Reshaping a nanobody against the heme-degrading monooxygenase IsdI

The target is IsdI, a heme-degrading monooxygenase from Exiguobacterium. The site combines strand residues that offer backbone hydrogen bonds, helices bearing aromatic and charged side chains, and the neighboring loops.

Target sequence: MWIVMNKLDVEKGKVEAVKSRFETTKGIESMDGFIRMQVLTDTSDETKDQVVIMTTWRDAASFENWRDSGAYKHAHKKRDDGTSDVKPIVLGNTVSQYEVAIEHGASTNHV

Starting nanobody (VHH) sequence: EVQLVESGGGLVQPGGSLTLSCAASGSTYPFFIMAWYRQAPGKKRELVAGIAFYDFTSYMDSVKGRFTISRDNAKNSVYLQMNSLRAEDTAVYYCTAREPNTPNRPGREYWGQGTLVTVSS

Predicted structure:
């Protein structure tokens, strides 16, 4: 099982603008080997906010197929995108990838 | 290595339009932050527009509503649609791409050679 974390450094106070873009997905949920996406937020730092897009995949190849497929090639061709005014909200990003070596689940009586 | 090649600059009348294109070669780009900068003679270089993963866009105030940044990850390309051009938009426009950081090192930043946009009065 393969986890990818795309950690976005976000201008302080802009986490909602960033998070809201993930209220809907763009077809990742239908990709072979996709397990889940979780959007994480951290507003604890005084100078910036963070949003982490964490995706979980069956294996690294499944993630690489999505990454390379152009499924995210949806370009905004409409002119009005500039008027919605999300000023420079993404200051940088860090991408980390992990193999899940060990997993412990909750002792659920339902699985 | 990543290389960036801009195209689409030229001479245009005020109120006209241009589309700048930037083709990247090398590494995978869906995680890169890509941007357009410009530099007019005697002025400092300034960020015009940026696009991040999941199409997060940003624009300088003076171009909002006139310029649109977009990208095509399958073609490793970024575009700047420039409408309602003004004399003040005259500059050399540079494409940039920034690698994401990894836990072990900062990401690299790449710059194209630039393409001249001239808006004649």
């Amino acid at each position: 099982m393969w986890i990818v974390m795309n950690k976005l450094d976000v201008e302080k106070g802009k986490v909602e603008a960033v998070k809201s873009r993930f209220e809907t997905t763009k077809g990742i949920e239908s990709m072979d080997g996709f397990i889940r996406m979780q959007v994480l937020t951290d507003t604890s730092d005084e100078t910036k906010d963070q949003v982490v897009i964490m995706t979980t995949w069956r294996d690294a190849a499944s993630f690489e197929n999505w990454r390379d497929s152009g499924a995210y090639k949806h370009a905004h061709k409409k002119r009005d995108d500039g008027t919605s005014d999300v000023k420079p909200i993404v200051l940088g990003n860090t991408v980390s990838q992990y193999e899940v070596a060990i997993e412990h689940g909750a002792s659920t009586n339902h699985v | 290595e990543v290389q960036l090649v801009e195209s689409g600059g030229g001479l245009v009348q005020p109120g006209g339009s241009l589309t700048l294109s930037c083709a990247a070669s090398g590494s995978t780009y869906p995680f890169f932050i890509m941007a357009w900068y410009r530099q007019a003679p005697g002025k400092k270089r300034e960020l015009v527009a940026g696009i991040a993963f999941y199409d997060f866009t940003s624009y300088m105030d003076s171009v909002k509503g006139r310029f649109t940044i977009s990208r095509d990850n399958a073609k490793n390309s970024v575009y700047l649609q420039m409408n309602s051009l003004r004399a003040e938009d005259t500059a050399v426009y540079y494409c940039t791409a920034r690698e994401p950081n990894t836990p072990n090192r900062p990401g690299r930043e790449y710059w194209g050679q630039g393409t001249l946009v001239t808006v004649s009065s």

Every structure and outcome here comes from computational prediction, and none is measured. Numbering runs sequentially along each chain, with no antibody scheme. Changed residues are always the nanobody's, and the residues they touch are the target's.

At the start, F31 in CDR1 rests against the target's F63 and V95. In CDR2, F56 covers the target's V18, R21, F22 and V90. In CDR3, N101 pairs its backbone with that of the target's N93 and V95.

What happens with F53M, S58R and R98P together, when F53 lies against the target's W66, S58 meets P88 and R98 grazes L91? The variant is computed to be strongly unfavorable, and the starting design stays. No reliable binding pose emerges, so contacts cannot show which change is responsible.

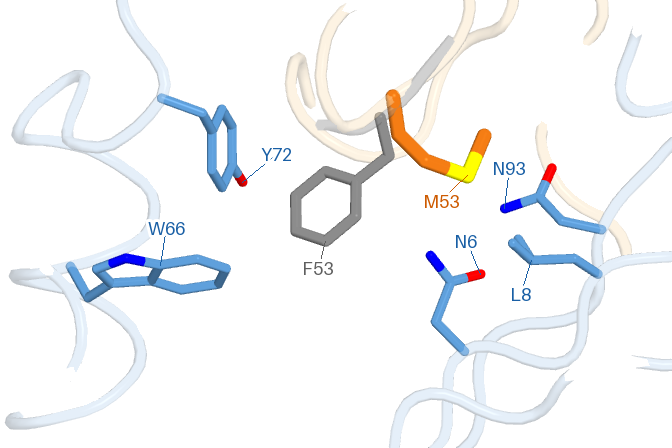
F53M is shown with target residues N6, L8, W66, Y72 and N93, with the old side chain gray, the new one orange and the target's residues blue. These views use one predicted model apiece and draw its polar contacts as dashes; some don't hold up in repeat predictions, and the text doesn't count them.

How about T28N and T57P, where T28 has no lasting contact and T57 only brushes the target's R21 and V86? This pair is expected to enhance affinity and becomes the best design so far. N28 lightly touches R67, while P57 has no steady partner. Such sparse contacts do not explain the gain.

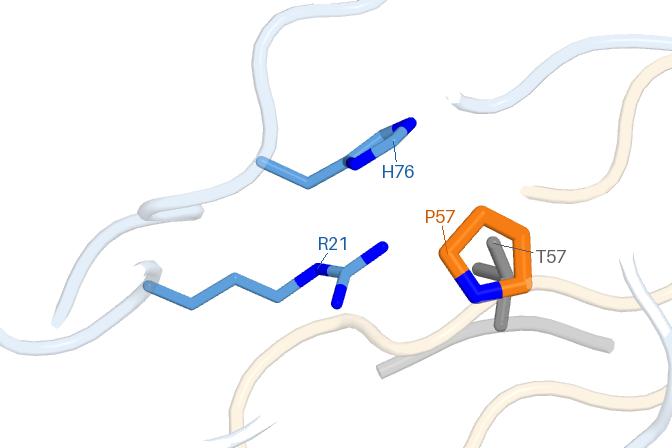
T57P appears with the target's R21 and H76.

What does F31L do, given that F31 nestles against the target's N6, F63 and V95 and hydrogen-bonds to N93 through its backbone? The change is computed to be unfavorable, so F31 stays. Leucine keeps V95 and the backbone bond and picks up R67, but loses N6 and F63. The larger, flat ring probably fills this recess better.

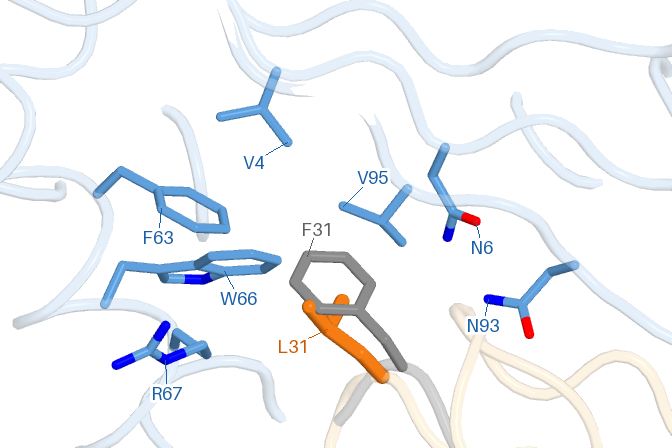
F31L is drawn among target residues including N6, F63, R67, N93 and V95.

With N28 grazing the target's R67, D55 against H74 and P57 without a partner, what follows from N28T, D55E and P57T? The combination is expected to reduce affinity and is dropped. T28 has no steady contact, E55 meets K26 and A75 and bonds through its backbone to R21, and T57 hydrogen-bonds to R79. The nanobody's F31 also loses N6. Undoing the earlier pair may account for the decline, though E55 could contribute.

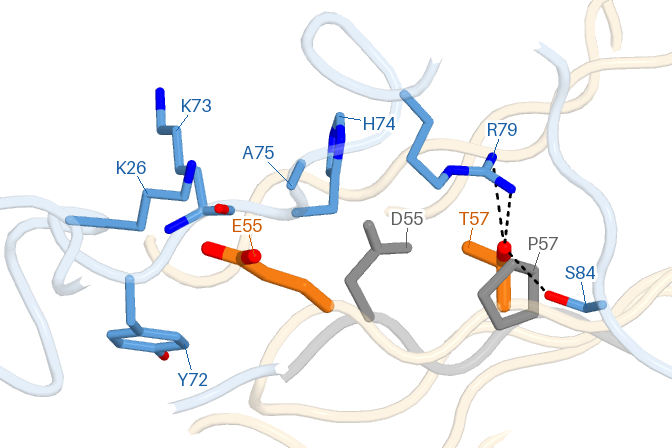
D55E and P57T are shown with target residues including K26, H74, A75 and R79.

How do I33N and Y54W fare, where I33 sits on the target's G92 and Y54 on F22? Affinity is expected to stay about the same, and neither change is kept. N33 hydrogen-bonds to N93. W54 bonds to the backbone of R21 and T24 and spreads over R21, F22, T25, K26, I28 and M37. The nanobody's Y29 and F53 gain contacts too, but its F56 loses F22, so gains and losses may cancel.

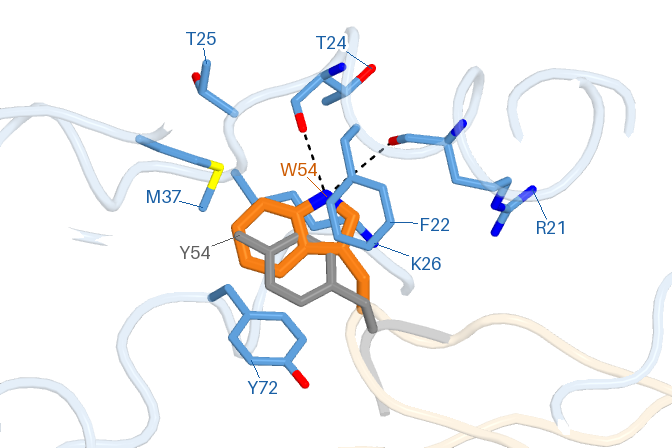
Y54W is pictured with target residues including R21, F22, T24, K26 and M37.

What of Y29S, D55E and P100Y, when Y29 skims the target's Y72, D55 touches H74 and P100 lies on N93 and V95? A large reduction in affinity is expected, and the variant is set aside. It cannot be placed reliably on the target. A bulky tyrosine might disturb the backbone pairing next door in CDR3, but no change is isolated.

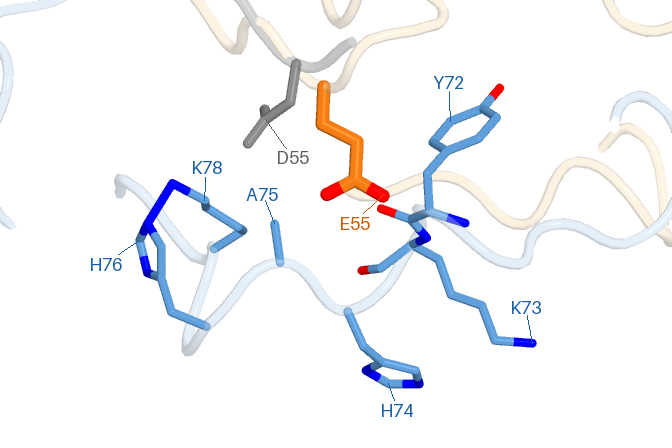
D55E appears with the target's Y72 through H76 and K78.

Y54 contacts the target's F22, while N101 pairs with N93 and V95 and touches T94, so what do Y54F and N101Q bring? Together they are computed to be unfavorable and are not adopted. F54 keeps F22 and adds Y72, and Q101 preserves the asparagine's interactions. The contacts leave open whether the missing hydroxyl or the longer amide side chain matters.

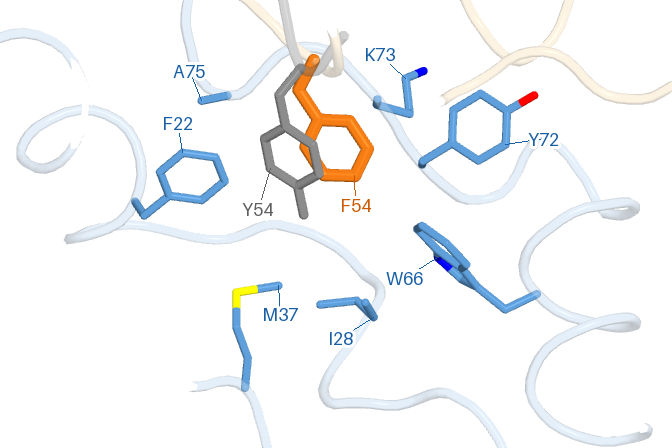
Y54F is shown among target residues including F22, M37, W66 and Y72.

What is the effect of F56E, at a ring that spans the target's V18, R21, F22 and V90? It is expected to reduce affinity, so F56 remains. Glutamate lies along R21 and forms a salt bridge with it, and the nanobody's K64 gains a bond to the backbone of T83. Contact with V18, F22 and V90 disappears, suggesting that a charge pair cannot repay the loss of hydrophobic burial here.

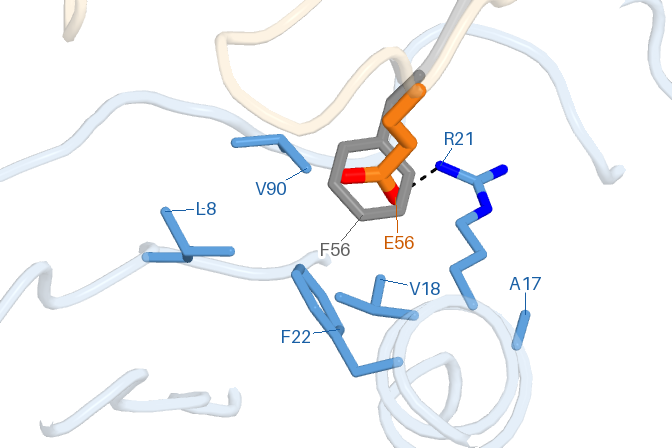
F56E is drawn with the target's L8, A17, V18, R21, F22 and V90.

And I33Y, where isoleucine rests on the target's G92? This change is computed to be unfavorable, and I33 is retained. Tyrosine touches P88 instead. Glycine leaves the strand's backbone exposed, and a compact aliphatic side chain probably sits on it more comfortably than a long aromatic one.

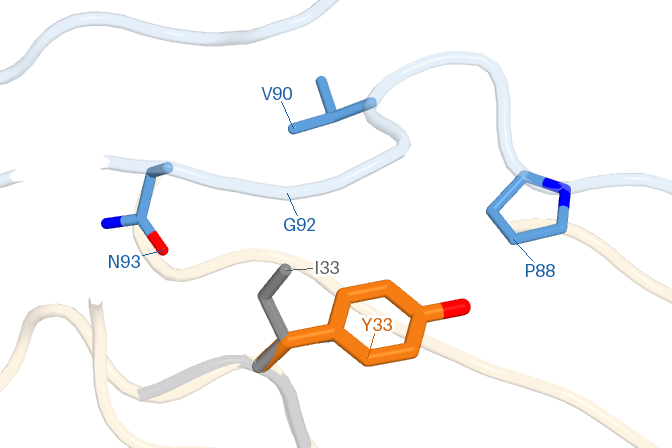
I33Y appears with the target's P88, V90, G92 and N93.

What comes of D55H and P100L, with D55 against the target's H74 and P100 against N93 and V95? The pair is computed to be highly unfavorable and is discarded, with no dependable pose to inspect. Both variants with a larger residue at position 100 behave this way, hinting that proline's size or rigidity matters, although both also change position 55.

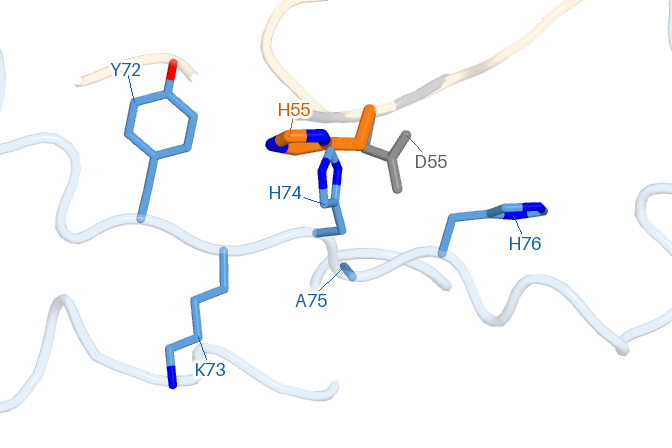
D55H is laid onto the earlier design's pose, with the target's Y72 through H76.

How does S58Y fare alone, where serine touches the target's P88? It is expected to reduce affinity, leaving the best design so far unchanged. Tyrosine still contacts just P88, so in this setting its extra bulk seems to earn nothing.

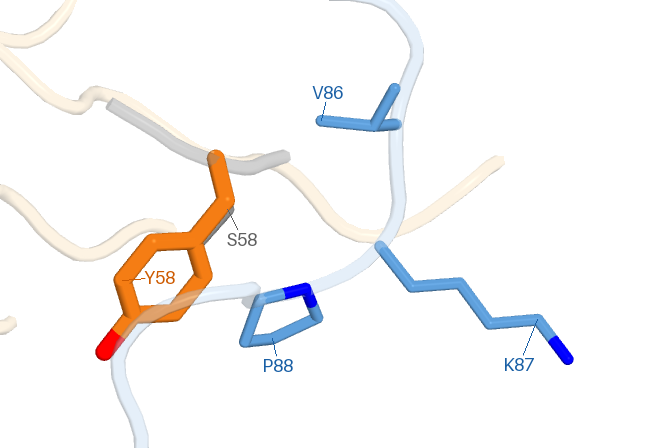
S58Y is shown with the target's V86, K87 and P88.

What about S58N and P103A, at residues that meet the target's P88 and S96, respectively? The variant is computed to be unfavorable and is not kept. The pose shifts, and neither new residue holds a steady contact. The two original contacts may help seat the nanobody, but their roles cannot be separated.

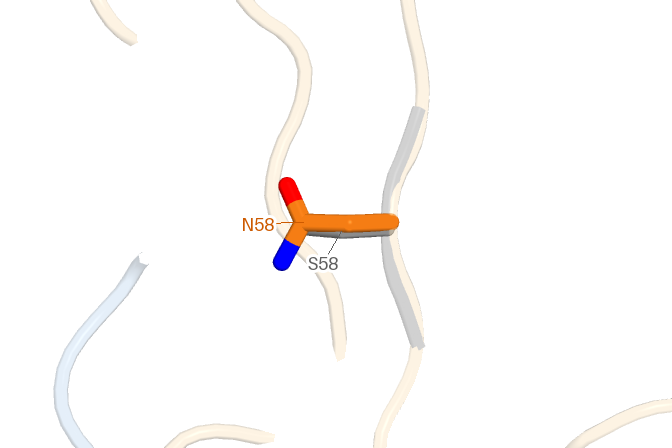
S58N is shown with the old binder laid onto the variant's pose and no target residues drawn.

With F31 against the target's N6, F63 and V95, D55 on H74, and P100 on N93 and V95, what results from F31V, D55T and P100S? Reduced affinity is expected, and none is carried forward. In a shifted pose, V31 has no stable contact, T55 grazes H76, and S100 hydrogen-bonds to N93 while touching V95. The nanobody's F32 gains L8 and N93, but its I33 and A52 leave G92 and V90. Losing the ring at 31 plausibly contributes, as with F31L.

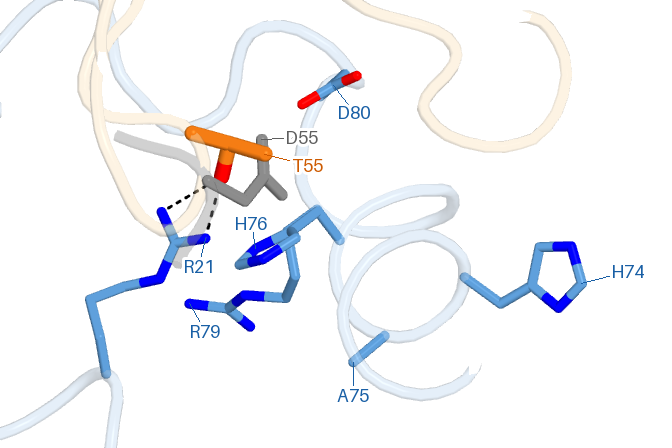
D55T appears with the target's R21, H74, A75, H76, R79 and D80.

What does P30H do, where proline leans on the target's R67 and Y72? The change is computed to be favorable and joins the best design so far. Histidine lies against W66 and R67 and hydrogen-bonds to the backbone of R67. A ring that can both pack and hydrogen-bond probably suits this helix better than proline, which has no donor.

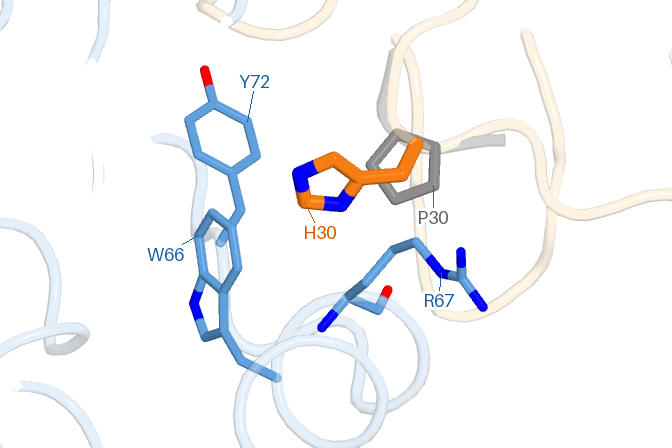
P30H is pictured with the target's W66, R67 and Y72.

Now that D55 bonds through its backbone to the target's R21, P57 brushes R21 and S58 touches P88, how do D55I, P57T and S58Y fare? They are expected to enhance affinity, and all three are kept. I55 retains the backbone bond and adds packing against R21 and F22. T57 hydrogen-bonds to S84, while Y58 stretches along D85 through P88 and bonds to the backbone of V86. Elsewhere, the nanobody's F53 gains N93, its A52 leaves V90, and its Y54 trades the target's F22 and I53 for Y72. Since S58Y alone is computed to be unfavorable, tyrosine's fit probably depends on its new neighbors, or on H30.

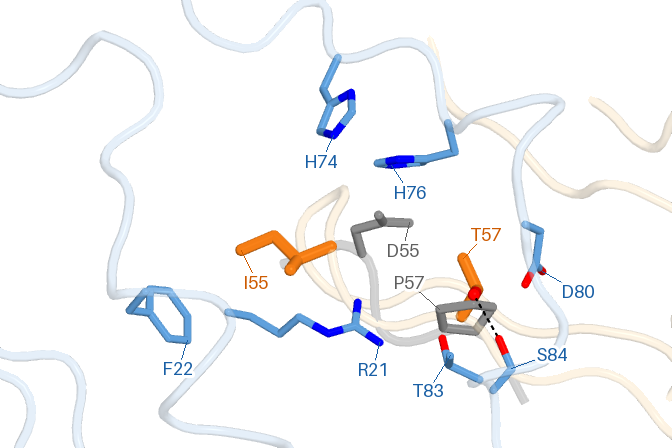
D55I and P57T are drawn with target residues including R21, F22, H76 and S84.

Y54 touches the target's Y72 and bonds to H76, F56 covers L8, V18, R21, F22 and V90, and Y58 lines D85 through P88, so what follows from Y54F, F56S and Y58Q? This set is computed to be unfavorable and is dropped. The nanobody takes a different pose, with F54 against K26, M37 and W66 and S56 scarcely reaching R21. Q58 touches P88 and I89 and bonds to the backbone of K87 and I89. Removing the ring at 56 is a likely contributor, given the result for F56E.

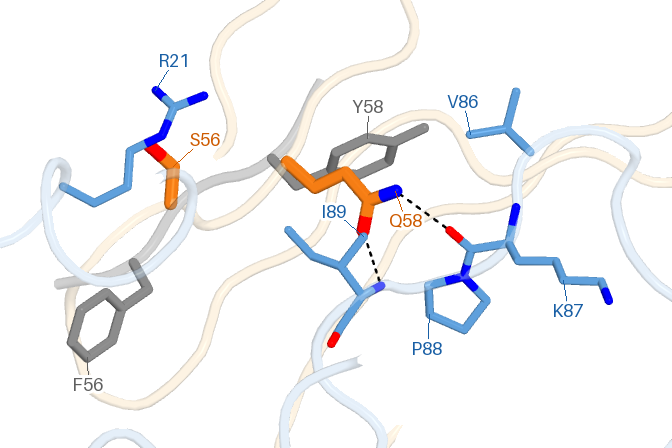
Y58Q and F56S are shown with the old binder laid onto the variant's pose, alongside the target's R21 and V86 through I89.

The best design overall carries T28N, P30H, D55I and S58Y, with position 57 back at threonine. It is computed to be far more favorable than the start, and its predicted interface is moderately confident.

Final nanobody sequence: EVQLVESGGGLVQPGGSLTLSCAASGSNYHFFIMAWYRQAPGKKRELVAGIAFYIFTYYMDSVKGRFTISRDNAKNSVYLQMNSLRAEDTAVYYCTAREPNTPNRPGREYWGQGTLVTVSS

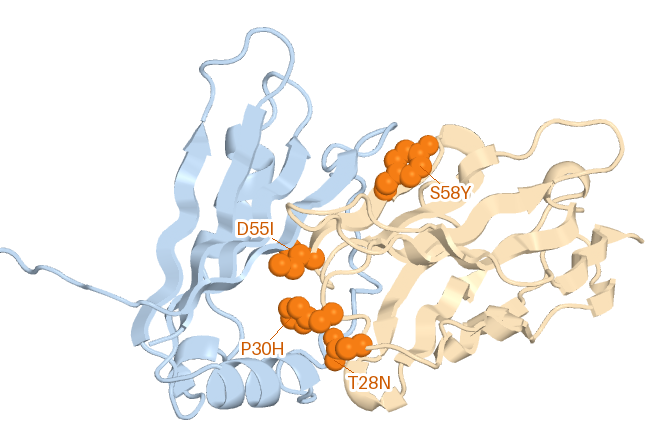
The whole final complex has the target in pale blue, the nanobody in pale orange and the side chains that differ from the start as orange spheres.

For this target, the predictions favor a binder with phenylalanines at 31 and 56, one against the target's N6, F63 and V95 and the other over the hydrophobic patch around V18, F22 and V90. They also favor histidine at 30, beside the target's W66 and R67, and isoleucine over tyrosine at 33. Single changes support each of these choices.

Combined changes give less direct support for asparagine at 28, near the target's R67 and D68, and for keeping P100, N101 and P103 along the target's strand from N93 to S96. In CDR2, hydrophobic I55, hydrogen-bonding T57 and aromatic Y58 are favored as a group, reaching from the target's R21 and F22 to its loop from S84 to P88. The predictions argue against giving up either phenylalanine, even for a salt bridge, against introducing Y58 without its accompanying changes and, more tentatively, against bulk at position 100.